Scientist: The target is archaeal ribonuclease P protein component 1: MDMKHHSWLGRTLNVIDSSDVSLIGMKGLVLDETRETIVISHDEQTKTLGKQAIRFTVDDSKVINGSLVRQRAEDRINRNYKEDAE

The starting binder is: SKKERLEYLKARVKVIQAVREKSEKDRKIVKEIMDEFLKTGDTEKFLKKLFDILGDKLGKAKDTFKKLFKKMDKKKARKYVRRLKKLLFNQ

The two are predicted to dock like this:
Amino acid sequence: MDMKHHSWLGRTLNVIDSSDVSLIGMKGLVLDETRETIVISHDEQTKTLGKQAIRFTVDDSKVINGSLVRQRAEDRINRNYKEDAE
Amino acid sequence: SKKERLEYLKARVKVIQAVREKSEKDRKIVKEIMDEFLKTGDTEKFLKKLFDILGDKLGKAKDTFKKLFKKMDKKKARKYVRRLKKLLFNQ
């Protein structure tokens, strides 16, 4: 399942890999998304994750490279941006 | 306030999940309800119509969403509905 162009809001995000090793395995419900960040609810606390720092899944999707999806949510969902190869 | 914004985002997630569960026909009606609000600015009518179609499974999230949305001035409320509409239907 590929979630790169779907809404992540209200779905479970799981950090698979990160430059900040303390984030690996962090899991939470997506509350909000900005151009550069994702806000999740983890252990009854909100965490703001930088997209550039993480590779993650949404509802057990294919892994999403956060550095390649740094658009506003609506632009990413509607493909109103130029996709980079990686 | 930051606490109120987080409460809104959590309630908004419940509204989004509820709309996602609706039939294509009902999602189209939700879109029309949002378009009507953007035209008229009638907050009470918007909230009534929205939650009439979403049903009762929202629990506390319904009351939280209504409370926080009513506190917004008209300009902010329109901005929030415009964004919510894009997140749900701009596909």

Colleague: Every structure and outcome here is a computed prediction, not a laboratory measurement.

Scientist: How does V13E affect this binder's strength?

Colleague: Predicted binding falls sharply, so the starting design remains the lead. Val13, in the binder's first helix, nestles against target Gly10, Leu29 and Leu31. With glutamate there, no reliable complex emerges, probably because burying a charge against that nonpolar patch is costly.

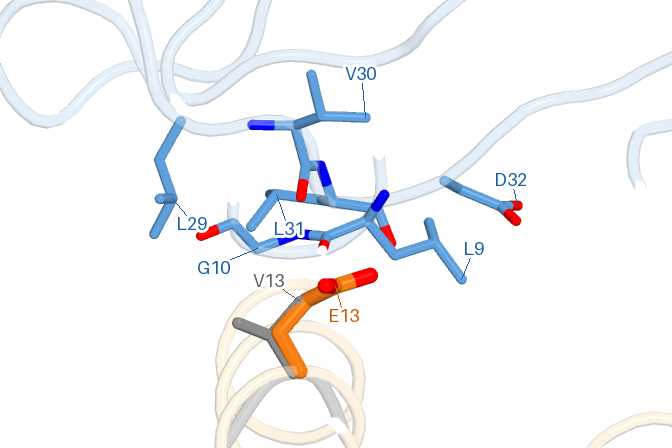
V13E is laid onto the earlier pose near target Gly10, Leu29 and Leu31, with the old side chain gray, the new one orange and target residues blue. Each close-up shows one of several predicted models, with close polar atoms joined by dashes; a bond that most other predictions lack is treated as absent in the text.

Scientist: Is R12M expected to raise or reduce affinity?

Colleague: It is expected to reduce it. Binder Arg12 hydrogen-bonds to the target's Leu31 backbone and forms a salt bridge with its Asp32. Methionine can do neither and finds no lasting contact. Binder Lys10 and Arg83 also lose interactions, which may contribute.

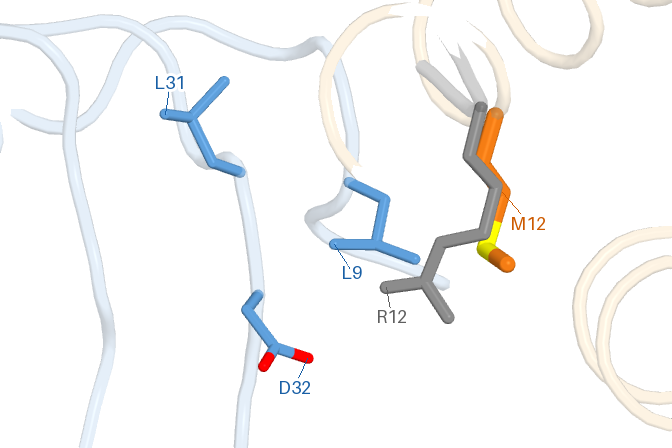
R12M is shown near target Leu9, Leu31 and Asp32.

Scientist: Which binds more strongly, K10V or the current lead?

Colleague: They look equivalent in the predictions, so the lead stays. Binder Lys10 rests against target Leu31, which the shorter valine only grazes, and binder Asn90 stops packing against target Asn78. Neither contact seems essential.

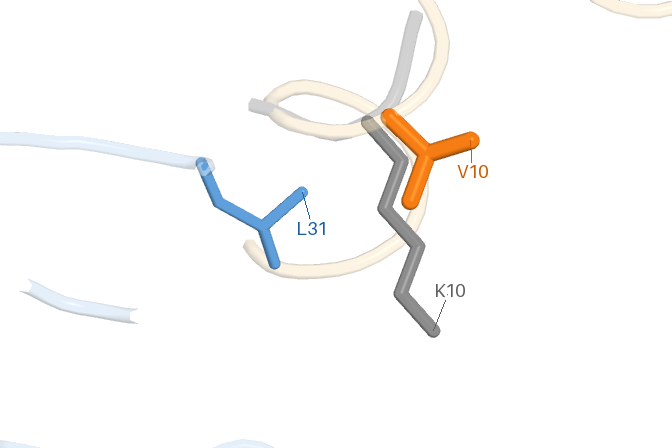
K10V is shown beside target Leu31.

Scientist: What is the consequence of R12A?

Colleague: Predicted binding is essentially unaltered, and the lead stays. Alanine gives up arginine's bonds to target Leu31 and Asp32, just as methionine does, so that loss alone cannot explain R12M. Binder Lys10 and Leu87 lose packing here, but Arg83 keeps its bonds and gains packing against target Glu74, which may account for the difference.

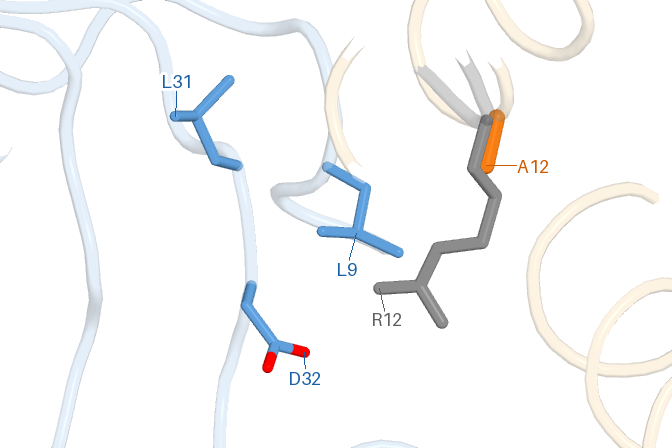
R12A is shown near target Leu9, Leu31 and Asp32.

Scientist: Does combining R12H, R20W and Q91L leave binding unchanged?

Colleague: No, predicted binding drops steeply, with no dependable pose. In the lead, binder Arg12 and Arg20 hydrogen-bond to the target backbone at Leu31 and Leu9, respectively, while the binder's terminal Gln91 hardly participates. Bulky tryptophan may fit poorly, but the mutations cannot be separated.

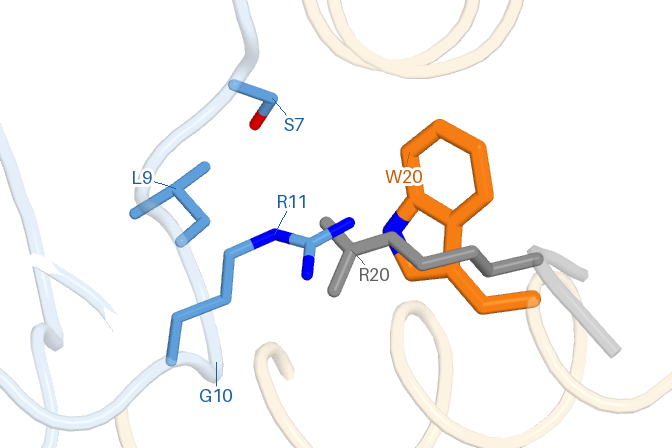
R20W is shown near target Leu9, Gly10 and Arg11.

Scientist: Is binding enhanced by L9S, K10I and R20E together?

Colleague: No, it is predicted to diminish. The binder shifts: its residue 9 moves from target Asp32 to Leu31, its Ile10 makes only glancing contact, and its Arg5 and Arg83 lose salt bridges. Glutamate might seem a good partner for target Arg11, yet binder Glu20 holds no stable contact and forfeits the bond to target Leu9's backbone.

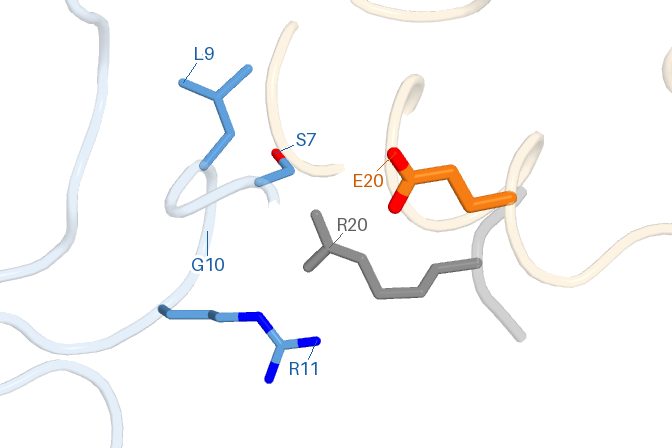
R20E is shown near target Leu9, Gly10 and Arg11.

Scientist: What impact do L9N, V13Y and R83Y have?

Colleague: Modelled binding weakens greatly, and the binder cannot be placed with confidence. Tyrosine may be too large for binder Val13's spot against target Gly10, Leu29 and Leu31. However, the other mutations replace residues touching target Asp32 and Glu74, so the cause is uncertain.

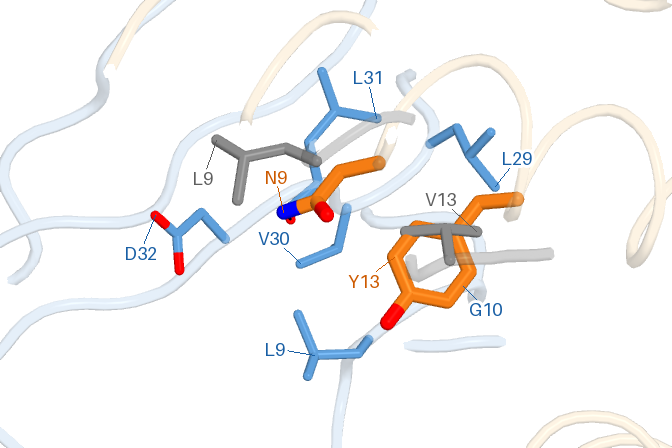
V13Y and L9N are shown near target Gly10, Leu29, Leu31 and Asp32.

Scientist: Should K10E enhance or reduce affinity?

Colleague: It is expected to do neither, so the lead stays. Binder Glu10 lies against target Leu31 as lysine does. Together with K10V, this suggests that charge matters little here.

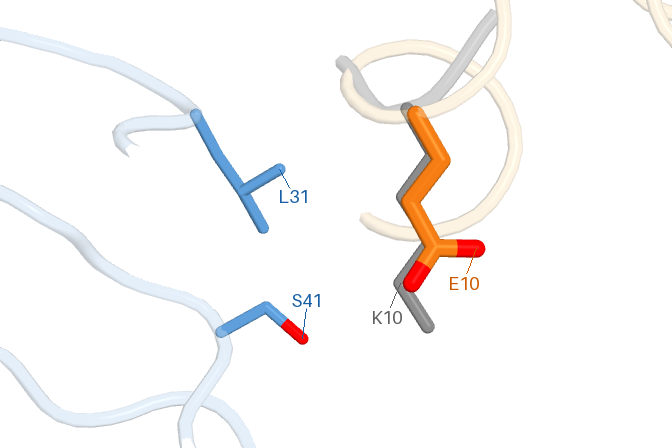
K10E is shown near target Leu31 and Ser41.

Scientist: How does a design with R5H, R12W and V13N rank against the current lead?

Colleague: The lead is predicted to bind far more strongly, and this design has no convincing pose. It removes both arginines that pair with target Asp32 and puts a polar amide in place of the binder's nonpolar Val13. That echoes V13E, though any of these mutations could contribute.

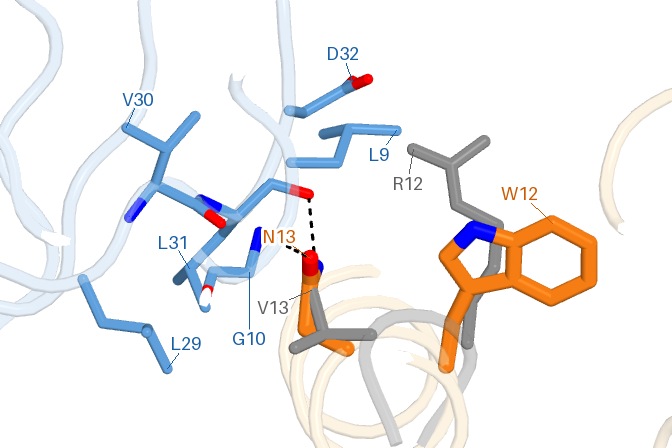
V13N and R12W are shown near target Gly10, Leu29, Leu31 and Asp32.

Scientist: How would you sum up R83F?

Colleague: Predicted binding is greatly enhanced, and this becomes the current lead. Arg83, in the binder's fifth helix, bonds to the target's Glu33 backbone and pairs with its Glu74. Phenylalanine instead lies against target Ala73 and Glu74, while binder Leu87 gains contact with target Ser7. Covering this surface with a ring may be worth more than polar bonds that compete with water.

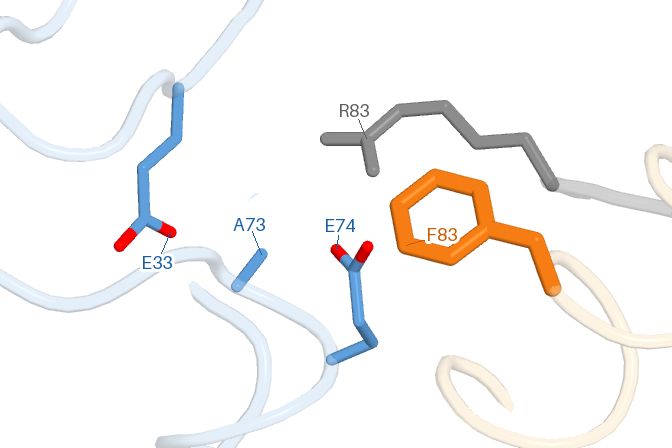
R83F is shown near target Glu33, Ala73 and Glu74.

Scientist: Is binding unchanged by Q17R, F83R and F89K?

Colleague: No, computed binding goes down sharply. Binder Arg17 retains glutamine's contacts with target Gly10, and binder residue 89 stays peripheral. Restoring Arg83 recovers its polar bonds but gives up packing against target Ala73. Losing phenylalanine plausibly explains much of the drop, though this design does not isolate it.

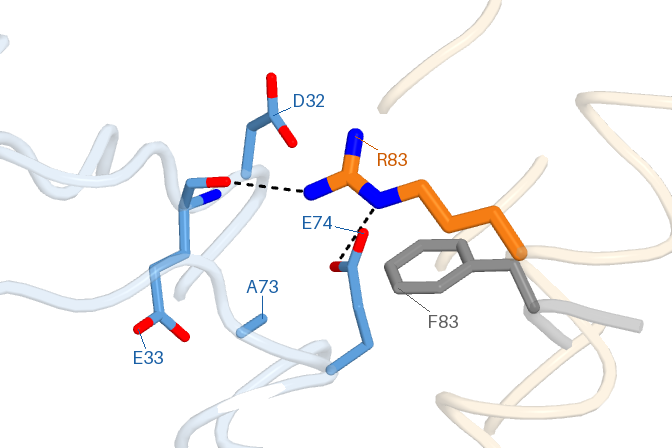
F83R is shown near target Glu33, Ala73 and Glu74.

Scientist: Do L6I, L9Y and R20L enhance binding?

Colleague: No, predicted binding is much diminished, with no trustworthy pose. Leucine cannot reproduce binder Arg20's hydrogen bonds to target Ser7 and Leu9, and tyrosine may crowd target Asp32, where binder Leu9 sits. Binder Leu6 only brushes the target in the lead, but the individual effects remain unresolved.

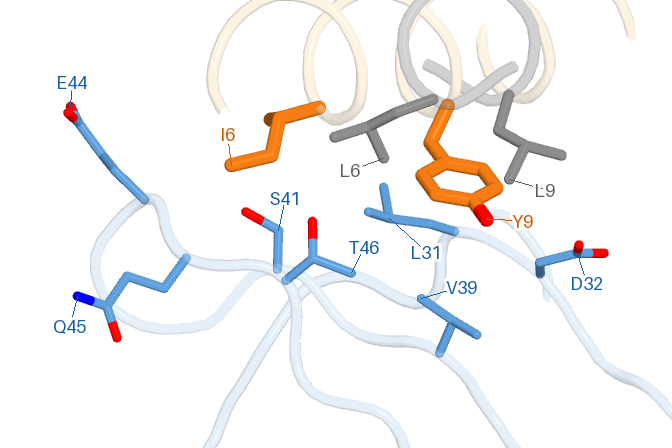
L9Y and L6I are shown near target Leu31, Asp32 and Thr46.

Scientist: What does K86L do to binding strength?

Colleague: Predicted strength increases, and Leu86 joins Phe83 in the current lead. Binder Lys86 touches target Glu74 and Ile77 and hydrogen-bonds to the latter's backbone. Leucine loses that bond but keeps the packing and adds target Tyr81. A nonpolar side chain probably suits the isoleucine and aromatic ring better.

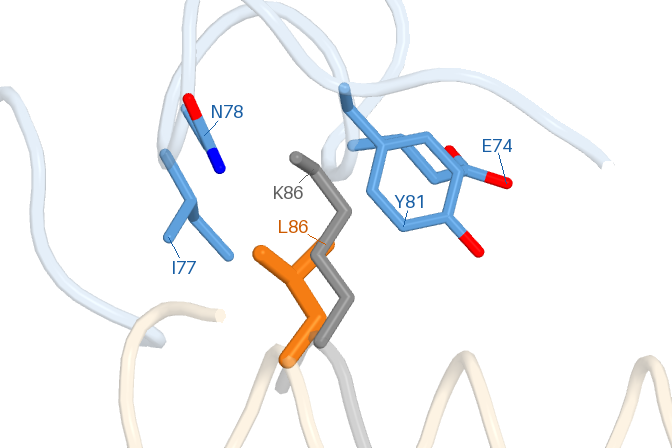
K86L is shown near target Glu74, Ile77 and Tyr81.

Scientist: Are L6I, F83R and L87Q together expected to enhance or reduce affinity?

Colleague: They are expected to enhance it, and all three carry forward. Binder Ile6 keeps leucine's contact with target Thr46. Binder Gln87 still touches target Ser7, adding a hydrogen bond to it and packing against target Leu9. Binder Arg83 leaves target Ala73 but forms salt bridges with target Glu74 and Glu83, despite the target's nearby Arg72. These gains may offset losing phenylalanine, though no single mutation can take the credit.

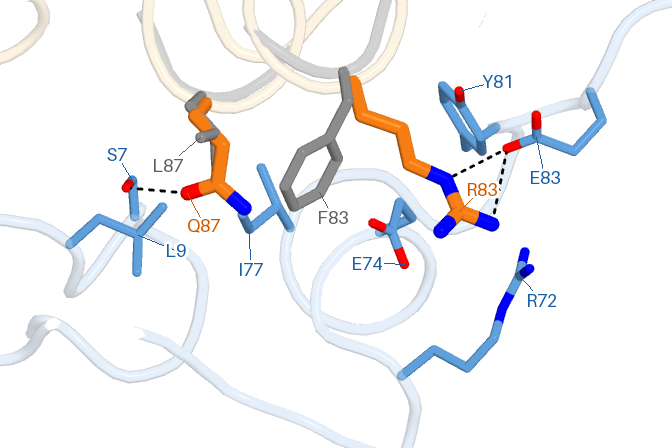
F83R and L87Q are shown near target Ser7, Leu9, Arg72, Glu74 and Glu83.

Scientist: Which is stronger, the current lead or a design with I6Y, R12M and Q87L?

Colleague: The lead is predicted to bind more strongly. Binder Tyr6 adds contact with target Leu31, but Met12 loses the bonds to target Leu31 and Asp32. Binder residues 87 and 20 both lose hydrogen bonds to target Ser7. The extra packing apparently cannot cover those combined losses.

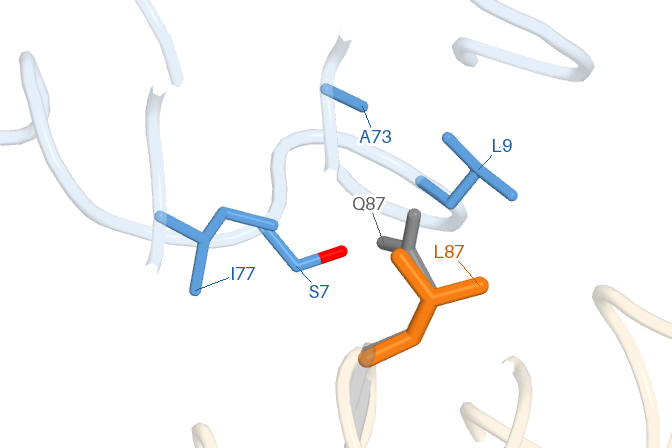
Q87L is shown near target Ser7 and Leu9.

Scientist: What is the consequence of R12E, R82A and R83M?

Colleague: Predicted binding is reduced. Binder Glu12 cannot pair with the likewise negative target Asp32. Binder Ala82 loses arginine's backbone bond to target Lys82 and salt bridge to target Asp84, while binder Met83 trades salt bridges for packing against target Ala73 and Glu74. Removing so much charge pairing at once is a plausible cause.

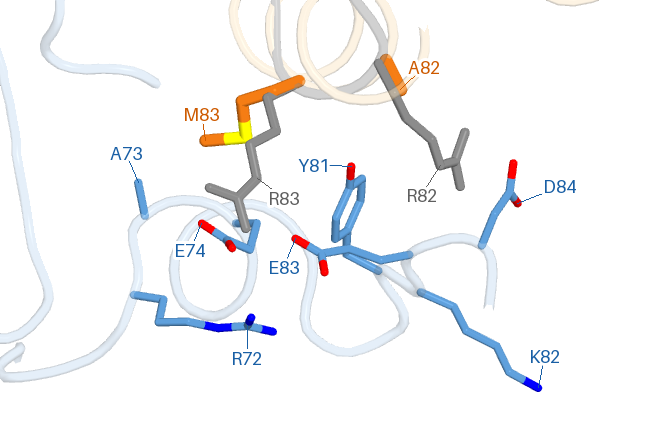
R83M and R82A are shown near target Ala73, Glu74, Tyr81, Glu83 and Asp84.

Scientist: Which design is best overall?

Colleague: The one carrying L6I, K86L and L87Q, with arginine back at position 83. It has a confidently modelled interface and is predicted to bind far better than the start. Its sequence is: SKKERIEYLKARVKVIQAVREKSEKDRKIVKEIMDEFLKTGDTEKFLKKLFDILGDKLGKAKDTFKKLFKKMDKKKARKYVRRLKLQLFNQ

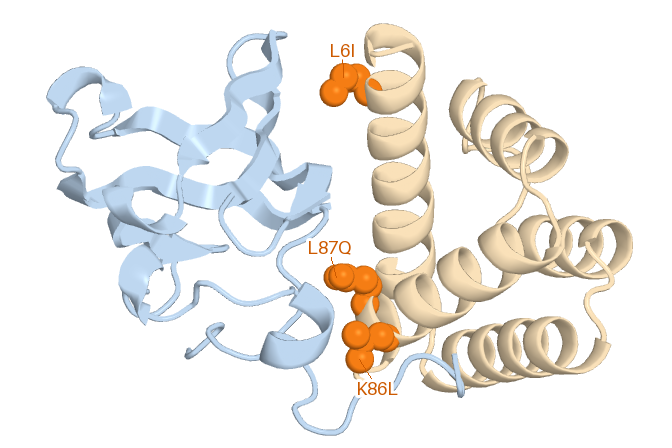
The whole final complex shows the target in pale blue and the binder in pale orange, with side chains that differ from the start as orange spheres.

Scientist: What does this target want from a binder?

Colleague: On the binder's first helix, the predictions favor small, nonpolar Val13 against target Gly10, Leu29 and Leu31. Around it, binder Leu9 and Ile16 supply packing, Gln17 and Arg20 bond to the target backbone, and the binder's Arg5 and Arg12 pair with target Asp32. Binder position 10 is tolerant, and position 12 accepts alanine, though methionine costs predicted affinity.

On the binder's fifth helix, they favor nonpolar Leu86 against target Ile77 and Tyr81. Position 83 depends on context: phenylalanine wins as a lone mutation, while arginine serves in the best design, alongside hydrogen-bonding Gln87 at target Ser7 and binder Arg82 at target Asp84.

They argue against glutamate at binder position 13. On the weaker evidence of combined mutations, they also discourage bulky or polar residues there, replacing the binder's Leu9 or Arg20, and removing several arginines that face the target's acidic residues.